Fitting a nanobody to a helix, a strand and a loop

How can one protein grip a surface that is greasy in some places and charged in others? This site combines a largely nonpolar helix face, the edge of a strand and a polar loop, with glutamates nearby. A binder must cover the hydrophobic parts while compensating any polar groups it takes out of water. The target is a dinitrogenase iron-molybdenum cofactor biosynthesis domain-containing protein from Synergistaceae, and the binder is a nanobody. All structures and binding effects here are predicted by computer, not measured in a laboratory.

Target sequence: MTIAVAAEGNTGDSKTSDRFARSPWFLLFSEDGRFLKALKTDPSEHGAAAMAVGLLAENGVQVVLAPQLGPNAVTALRQGDIKAYACSAATAQEAVKLYLSGDLERLA

Starting nanobody: QVQLQQSGGGLVQAGGSLRLSCAASGRTPSPGIVGWFRQAPGKEREFVGGIDWRRGITTYADSVRGRFTISRDDAKATVYLQMNSLKPEDTAVYYCATYSSELSEGDVYVKFIWGQGTQVTVSS

The predicted pose of the binder on its target:
Amino acid sequence: MTIAVAAEGNTGDSKTSDRFARSPWFLLFSEDGRFLKALKTDPSEHGAAAMAVGLLAENGVQVVLAPQLGPNAVTALRQGDIKAYACSAATAQEAVKLYLSGDLERLA
Amino acid sequence: QVQLQQSGGGLVQAGGSLRLSCAASGRTPSPGIVGWFRQAPGKEREFVGGIDWRRGITTYADSVRGRFTISRDDAKATVYLQMNSLKPEDTAVYYCATYSSELSEGDVYVKFIWGQGTQVTVSS
């Protein structure tokens, strides 16, 4: 089980990204909160929630952390059986810590 | 690298049907996830629908749900977009897309691969 955070950079210190489908990075963490790898997307491409969800699913992602989600992202995540939680944390690592402590509100 | 070749499209009257094809070639021709997008003049490209072949999941934009269907033929490495009950507002250039990944310096770089585009024109 892998946790994904939409982020503006490629490290755990990176700021979380407001734009799920057009996020420049998705940072992947293990279920115990260890950073695993970063997925760099091309921000010049049109973002599509279903494509982003498919990419995350291929990487074993079952949980997504993002500040907000649009309706297309919610639909795609539900159809892909990926849970999403609201996060306003400043960094990706902090978002993961909050998720693991049970402090985040479910978005989808 | 993978390449996407589109076919189909054309002019059709409202209420009609068309089927678009998106054939993958190049390296291993099973991309796993294929999306359909469209762009009308002066508008941003928008998502139409997609298929995650491995998990069997299809997803559709609300504007086309119930009218468009995506399917895949494994033997031909081809994804189809069946468009029924077409409306003038469906007029656009349609693109298929997939993505590929490369590992570089411990990070995974994801790049979208686009087909060349196919014009669909729906007259009233």

Residues are numbered sequentially along each chain, without an antibody numbering scheme. Each step changes one nanobody residue in the current lead, the best design so far.

Arg55, in CDR2, rests against target Ala57 and hydrogen bonds to the backbone of target Gly80. If we change arginine 55 to glycine, would the variant be expected to beat the starting design? Probably not; it would fall short, and it is dropped. Its position on the target becomes uncertain. Glycine has no side chain, so the likely cause is the loss of an anchor for CDR2.

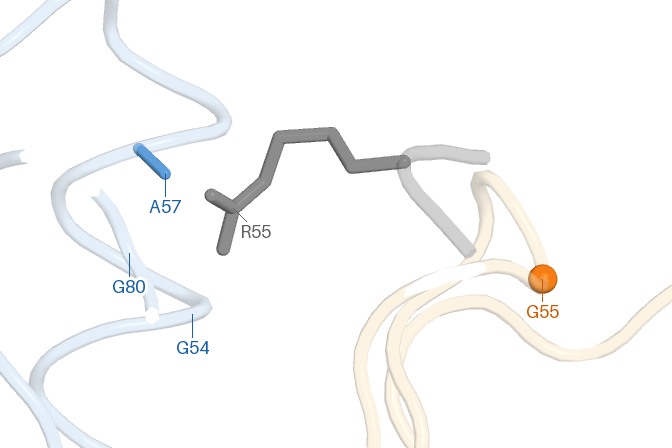
Arginine 55 to glycine, laid onto the earlier pose near target Gly54, Ala57 and Gly80, with the old side chain gray, the new residue orange and the target blue. Dashes in these pictures mark polar contacts in a single prediction; the text goes by what most predictions agree on, which may be fewer bonds.

Tyr99, in CDR3, lies against Met51 and Leu55 on the target helix. Does changing tyrosine 99 to tryptophan outperform the current lead in predicted binding? No, they perform alike, so tyrosine stays. Tryptophan covers the same two residues, and its larger ring apparently finds nothing more to bury.

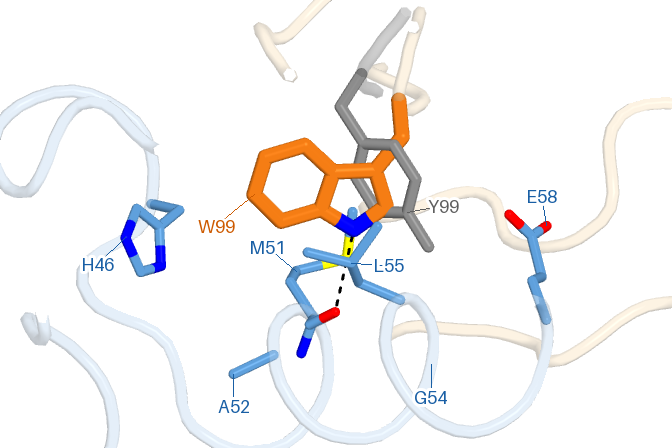
Tyrosine 99 to tryptophan, with target Met51, Leu55 and their neighbors.

Gly35, in CDR1, only grazes target Met51. Does changing glycine 35 to alanine send predicted binding up, down or nowhere? Down, and glycine stays. The variant has no reliably modelled binding arrangement. Even one methyl group may crowd the space that the methionine occupies.

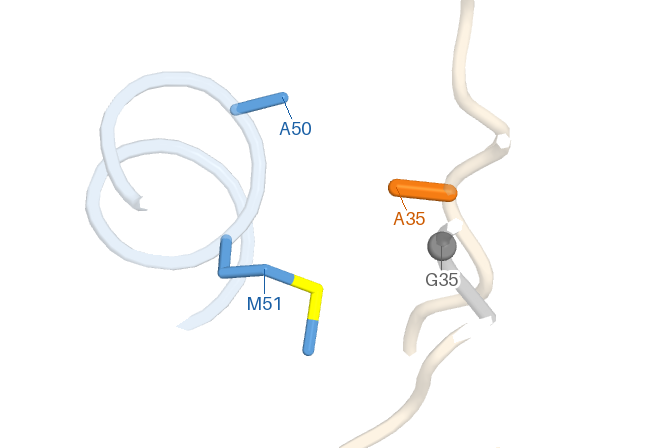
Glycine 35 to alanine, beside target Ala50 and Met51.

Phe112, in CDR3, touches target Glu45 and Met51. Is changing phenylalanine 112 to glutamine predicted to help or hurt? It helps, and this variant becomes the current lead. Glutamine gives up Met51, keeps Glu45 and hydrogen bonds to the backbone of target His46. An amide probably suits the edge of this polar loop better than a ring that cannot pair with the backbone.

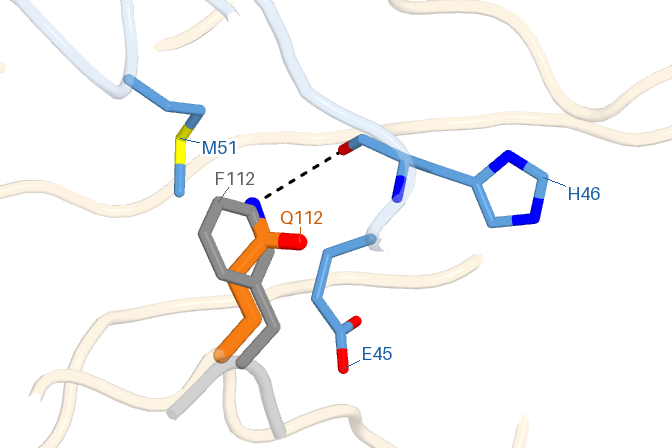
Phenylalanine 112 to glutamine, with target Glu45, His46 and Met51.

Gly106, in CDR3, has no lasting contact with the target. Would changing glycine 106 to valine give a better predicted binder than the current lead? Probably not; it would fall short, and it is set aside. Valine merely brushes target Lys37 and Ala38, which does not explain the loss. A branched residue may restrict the loop just before nanobody Val108 and Val110 pair with the target strand.

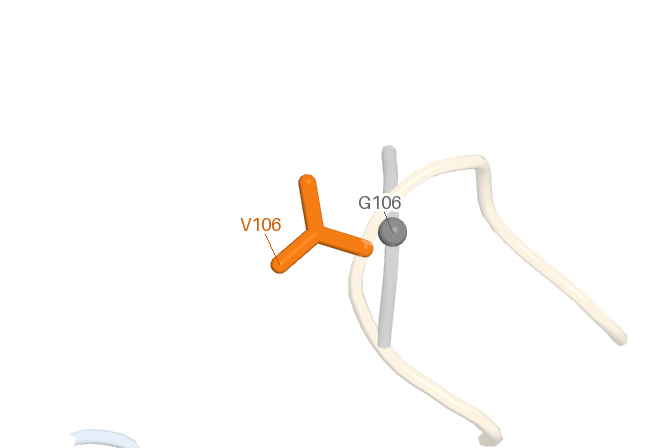
Glycine 106 to valine, with no target residue close enough to be drawn.

Pro31, in CDR1, also makes no steady target contact. Does changing proline 31 to serine outperform the current lead in the predictions? Yes, it does, and serine is carried forward. It hydrogen bonds to target Glu58, as does the backbone of nanobody Gly32, while Ile33 packs against that glutamate. Nanobody Tyr99 also gains a hydrogen bond to the backbone of target Met51. Replacing the rigid proline plausibly lets CDR1 settle and offer its donors to the carboxylate.

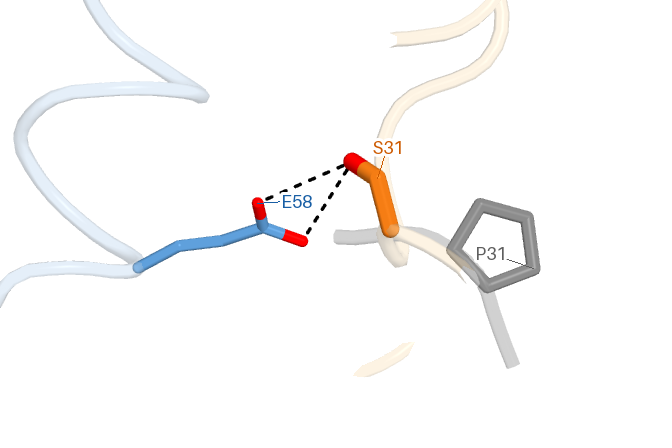
Proline 31 to serine, beside target Glu58.

Ala97, at the base of CDR3, makes only glancing contact with target Met51. Is predicted binding up, down or flat after changing alanine 97 to glycine? Down, and by a lot, so alanine stays. The model no longer places the nanobody with confidence. So light a contact hardly explains this; the methyl group may support the floor beneath Met51, or glycine may loosen the base of the loop.

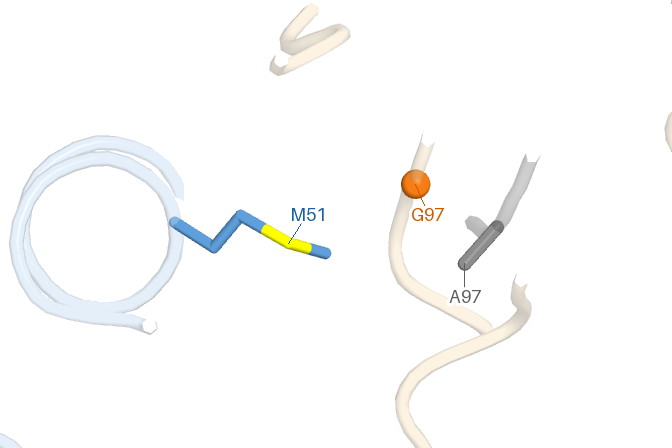
Alanine 97 to glycine, beside target Met51.

Gly56, in CDR2, does not consistently reach the target. Should changing glycine 56 to aspartate help or hurt predicted binding? Neither, and the current lead stands. Aspartate finds no partner either, so its charge probably stays in water. Nanobody Trp114 loses contact with target His46, at no evident cost.

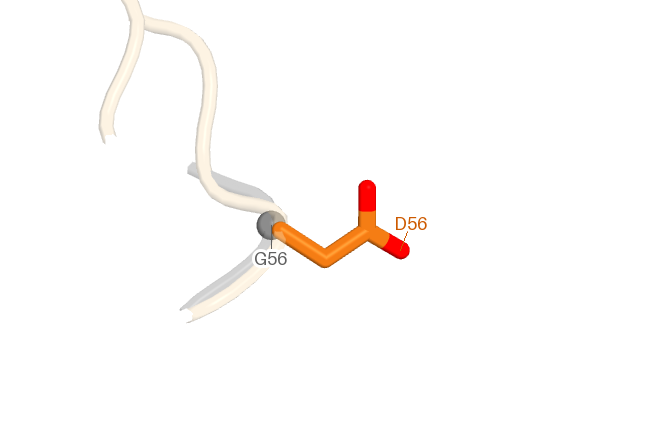
Glycine 56 to aspartate, with no target residue near enough to show.

In the current lead, Arg55 lies against target Ala57 and Gly80 and hydrogen bonds to the Gly80 backbone. Would changing arginine 55 to lysine be expected to improve on it? No; it would fall far short, and arginine stays. Lysine holds no steady target contact. Nanobody Arg45 also loses its packing on target His46, although Tyr99 gains a bond to the backbone of target Ala52. Positive charge alone seems insufficient: arginine's longer reach and flat group of hydrogen bond donors probably matter.

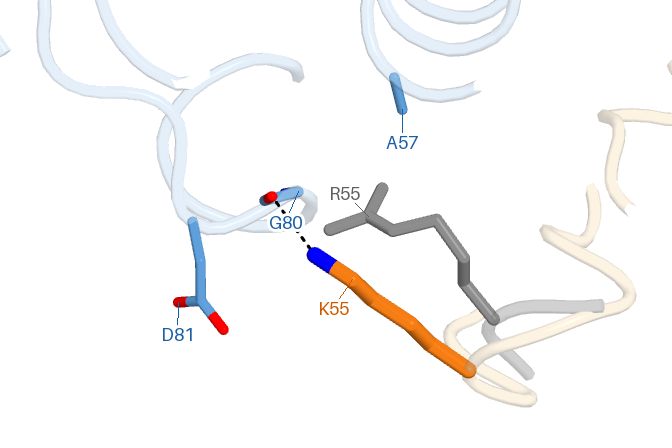
Arginine 55 to lysine, with target Ala57, Gly80 and Asp81.

Asp107, in CDR3, hydrogen bonds to target Asn10 and sits against target Trp25. Does changing aspartate 107 to valine outperform the current lead in modelled binding? Yes, and it becomes the new lead. Valine keeps the Trp25 contact, while the Asn10 bond disappears, along with a contact between nanobody Trp114 and target His46. A nonpolar side chain likely suits the indole better than a carboxylate, which is costly to take out of water. Valine's preference for strands may also help beside the paired backbone.

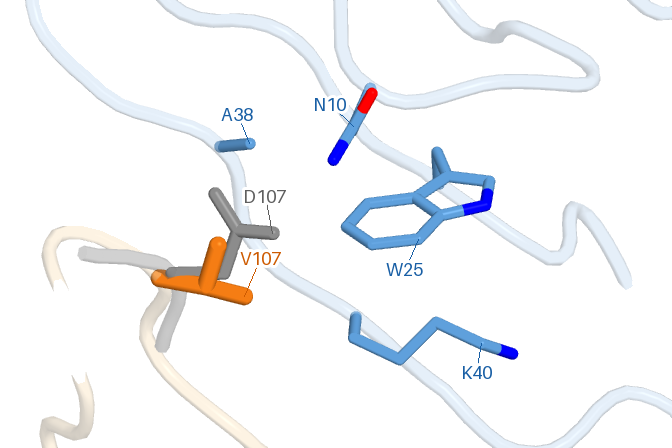
Aspartate 107 to valine, with target Asn10, Trp25, Ala38 and Lys40.

Trp53, in CDR2, has no regular target partner. Does changing tryptophan 53 to arginine move predicted binding up, down or not at all? It stays flat, and tryptophan is kept. Arginine makes no steady contact either, and nanobody Arg45 loses a backbone hydrogen bond to target His46. That such different side chains fare alike suggests this position contributes little.

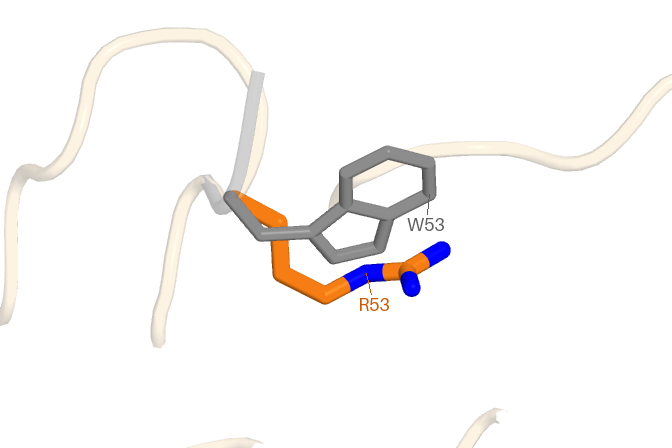
Tryptophan 53 to arginine, with no target residue within drawing range.

Ile33, in CDR1, covers Met51, Gly54 and Glu58 on the target helix. Is changing isoleucine 33 to valine expected to help or hurt? Neither, so isoleucine remains. Valine touches the same residues, and nanobody Ile57 picks up a contact with target Gln79. Either branched hydrophobic side chain seems able to fill this spot.

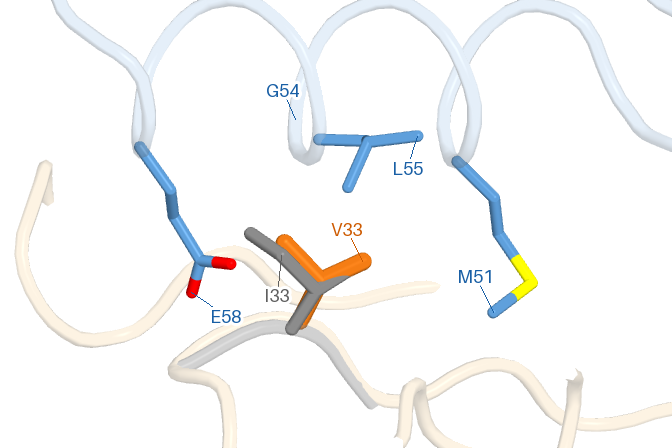
Isoleucine 33 to valine, against target Met51, Gly54, Leu55 and Glu58.

Arg55 now rests on target Ala57 and hydrogen bonds to that residue's backbone. If we change arginine 55 to serine, would predicted binding beat the current lead? Probably not; it would be weaker, and the change is discarded. Serine makes no lasting contact, and nanobody Ser31, Gly32 and Ile33 all lose their hold on target Glu58. As with glycine and lysine, nothing replaces arginine's grip, which may also steady CDR1 against the helix.

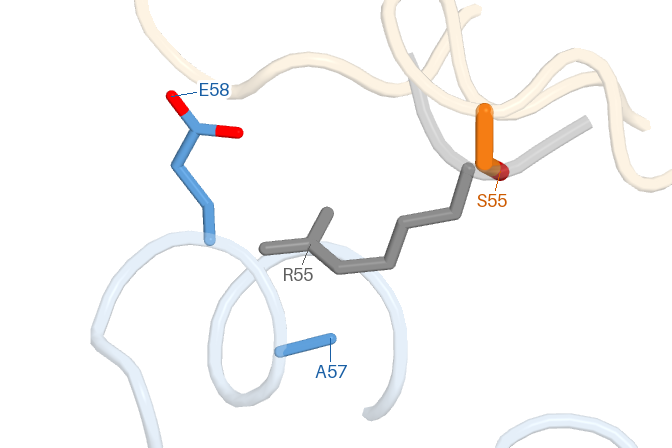
Arginine 55 to serine, near target Ala57 and Glu58.

Tyr99 now hydrogen bonds to the backbone of target Met51 as well as covering Met51 and Leu55. In this setting, does changing tyrosine 99 to tryptophan outperform the current lead? No, it is predicted to underperform, and tyrosine stays. Tryptophan keeps all these contacts, but nanobody Arg45 loses its backbone bond to target His46. The contacts leave the cause unclear, since the neutral change at position 53 lost that bond too. Perhaps the earlier interface could accommodate extra bulk that this one cannot.

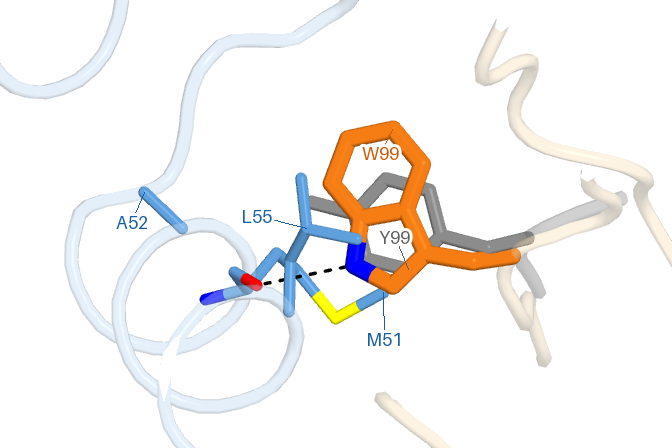
Tyrosine 99 to tryptophan, with target Met51, Ala52 and Leu55.

Starting from the same tyrosine and the same contacts, is predicted binding up, down or flat on changing tyrosine 99 to phenylalanine? Flat, and the current lead is retained. Phenylalanine still covers target Met51 and Leu55 but cannot make the hydrogen bond. The ring therefore seems to do most of the work, with the hydroxyl optional.

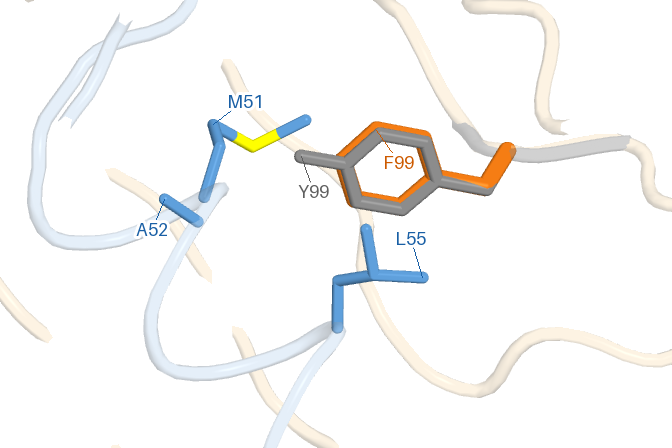
Tyrosine 99 to phenylalanine, with target Met51, Ala52 and Leu55.

Ser31 hydrogen bonds to target Glu58. Is changing serine 31 to tyrosine predicted to help or hurt? Neither, so serine stays. Tyrosine lies on target Leu55 and Glu58 and hydrogen bonds to target Asn59, and nanobody Arg54 packs against Glu58. However, nanobody Asp52 comes close to the like charge of Glu58, and Tyr99 loses its bond to the target Met51 backbone. The gains and losses plausibly cancel.

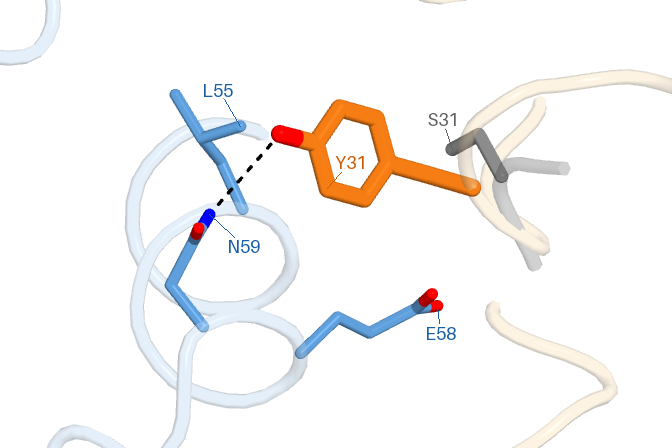
Serine 31 to tyrosine, with target Leu55, Glu58 and Asn59.

The best design overall carries three changes: proline 31 to serine, aspartate 107 to valine and phenylalanine 112 to glutamine. It is predicted to bind far better than the starting nanobody, and its interface is modelled with confidence.

Final nanobody: QVQLQQSGGGLVQAGGSLRLSCAASGRTPSSGIVGWFRQAPGKEREFVGGIDWRRGITTYADSVRGRFTISRDDAKATVYLQMNSLKPEDTAVYYCATYSSELSEGVVYVKQIWGQGTQVTVSS

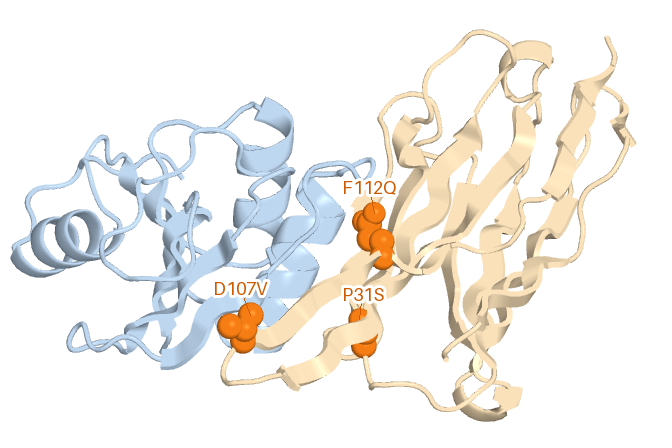
The final complex, with the target pale blue, the nanobody pale orange and the side chains that differ from the start as orange spheres.

What, then, does this target want? On its helix, the predictions favor hydrophobic cover for Met51 and Leu55, with isoleucine or valine at nanobody position 33 and tyrosine or phenylalanine at 99. Framework Phe37 and Phe47 extend that cover to target Ala48 and Ala50. Along the target strand, nanobody Val108 and Val110 pair backbone to backbone with Ala38 and Lys40. These four nanobody residues go untested, but beside the strand pairing, valine is favored over aspartate at 107, against target Trp25.

At the polar rim, the predictions favor arginine at 55, reaching the target backbone near Ala57, and serine or tyrosine in place of proline at 31. Target Glu58 is met by nanobody Ser31, the Gly32 backbone and a salt bridge from Arg54. Glutamine is preferred to phenylalanine at 112, beside target Glu45, although its bond to His46 does not persist in the final model.

The predictions argue against glycine, serine or lysine at 55, tryptophan at 99, and valine in place of Gly106. They also favor leaving Gly35 and Ala97 as they are, since adding or removing a single methyl group near target Met51 weakens modelled binding.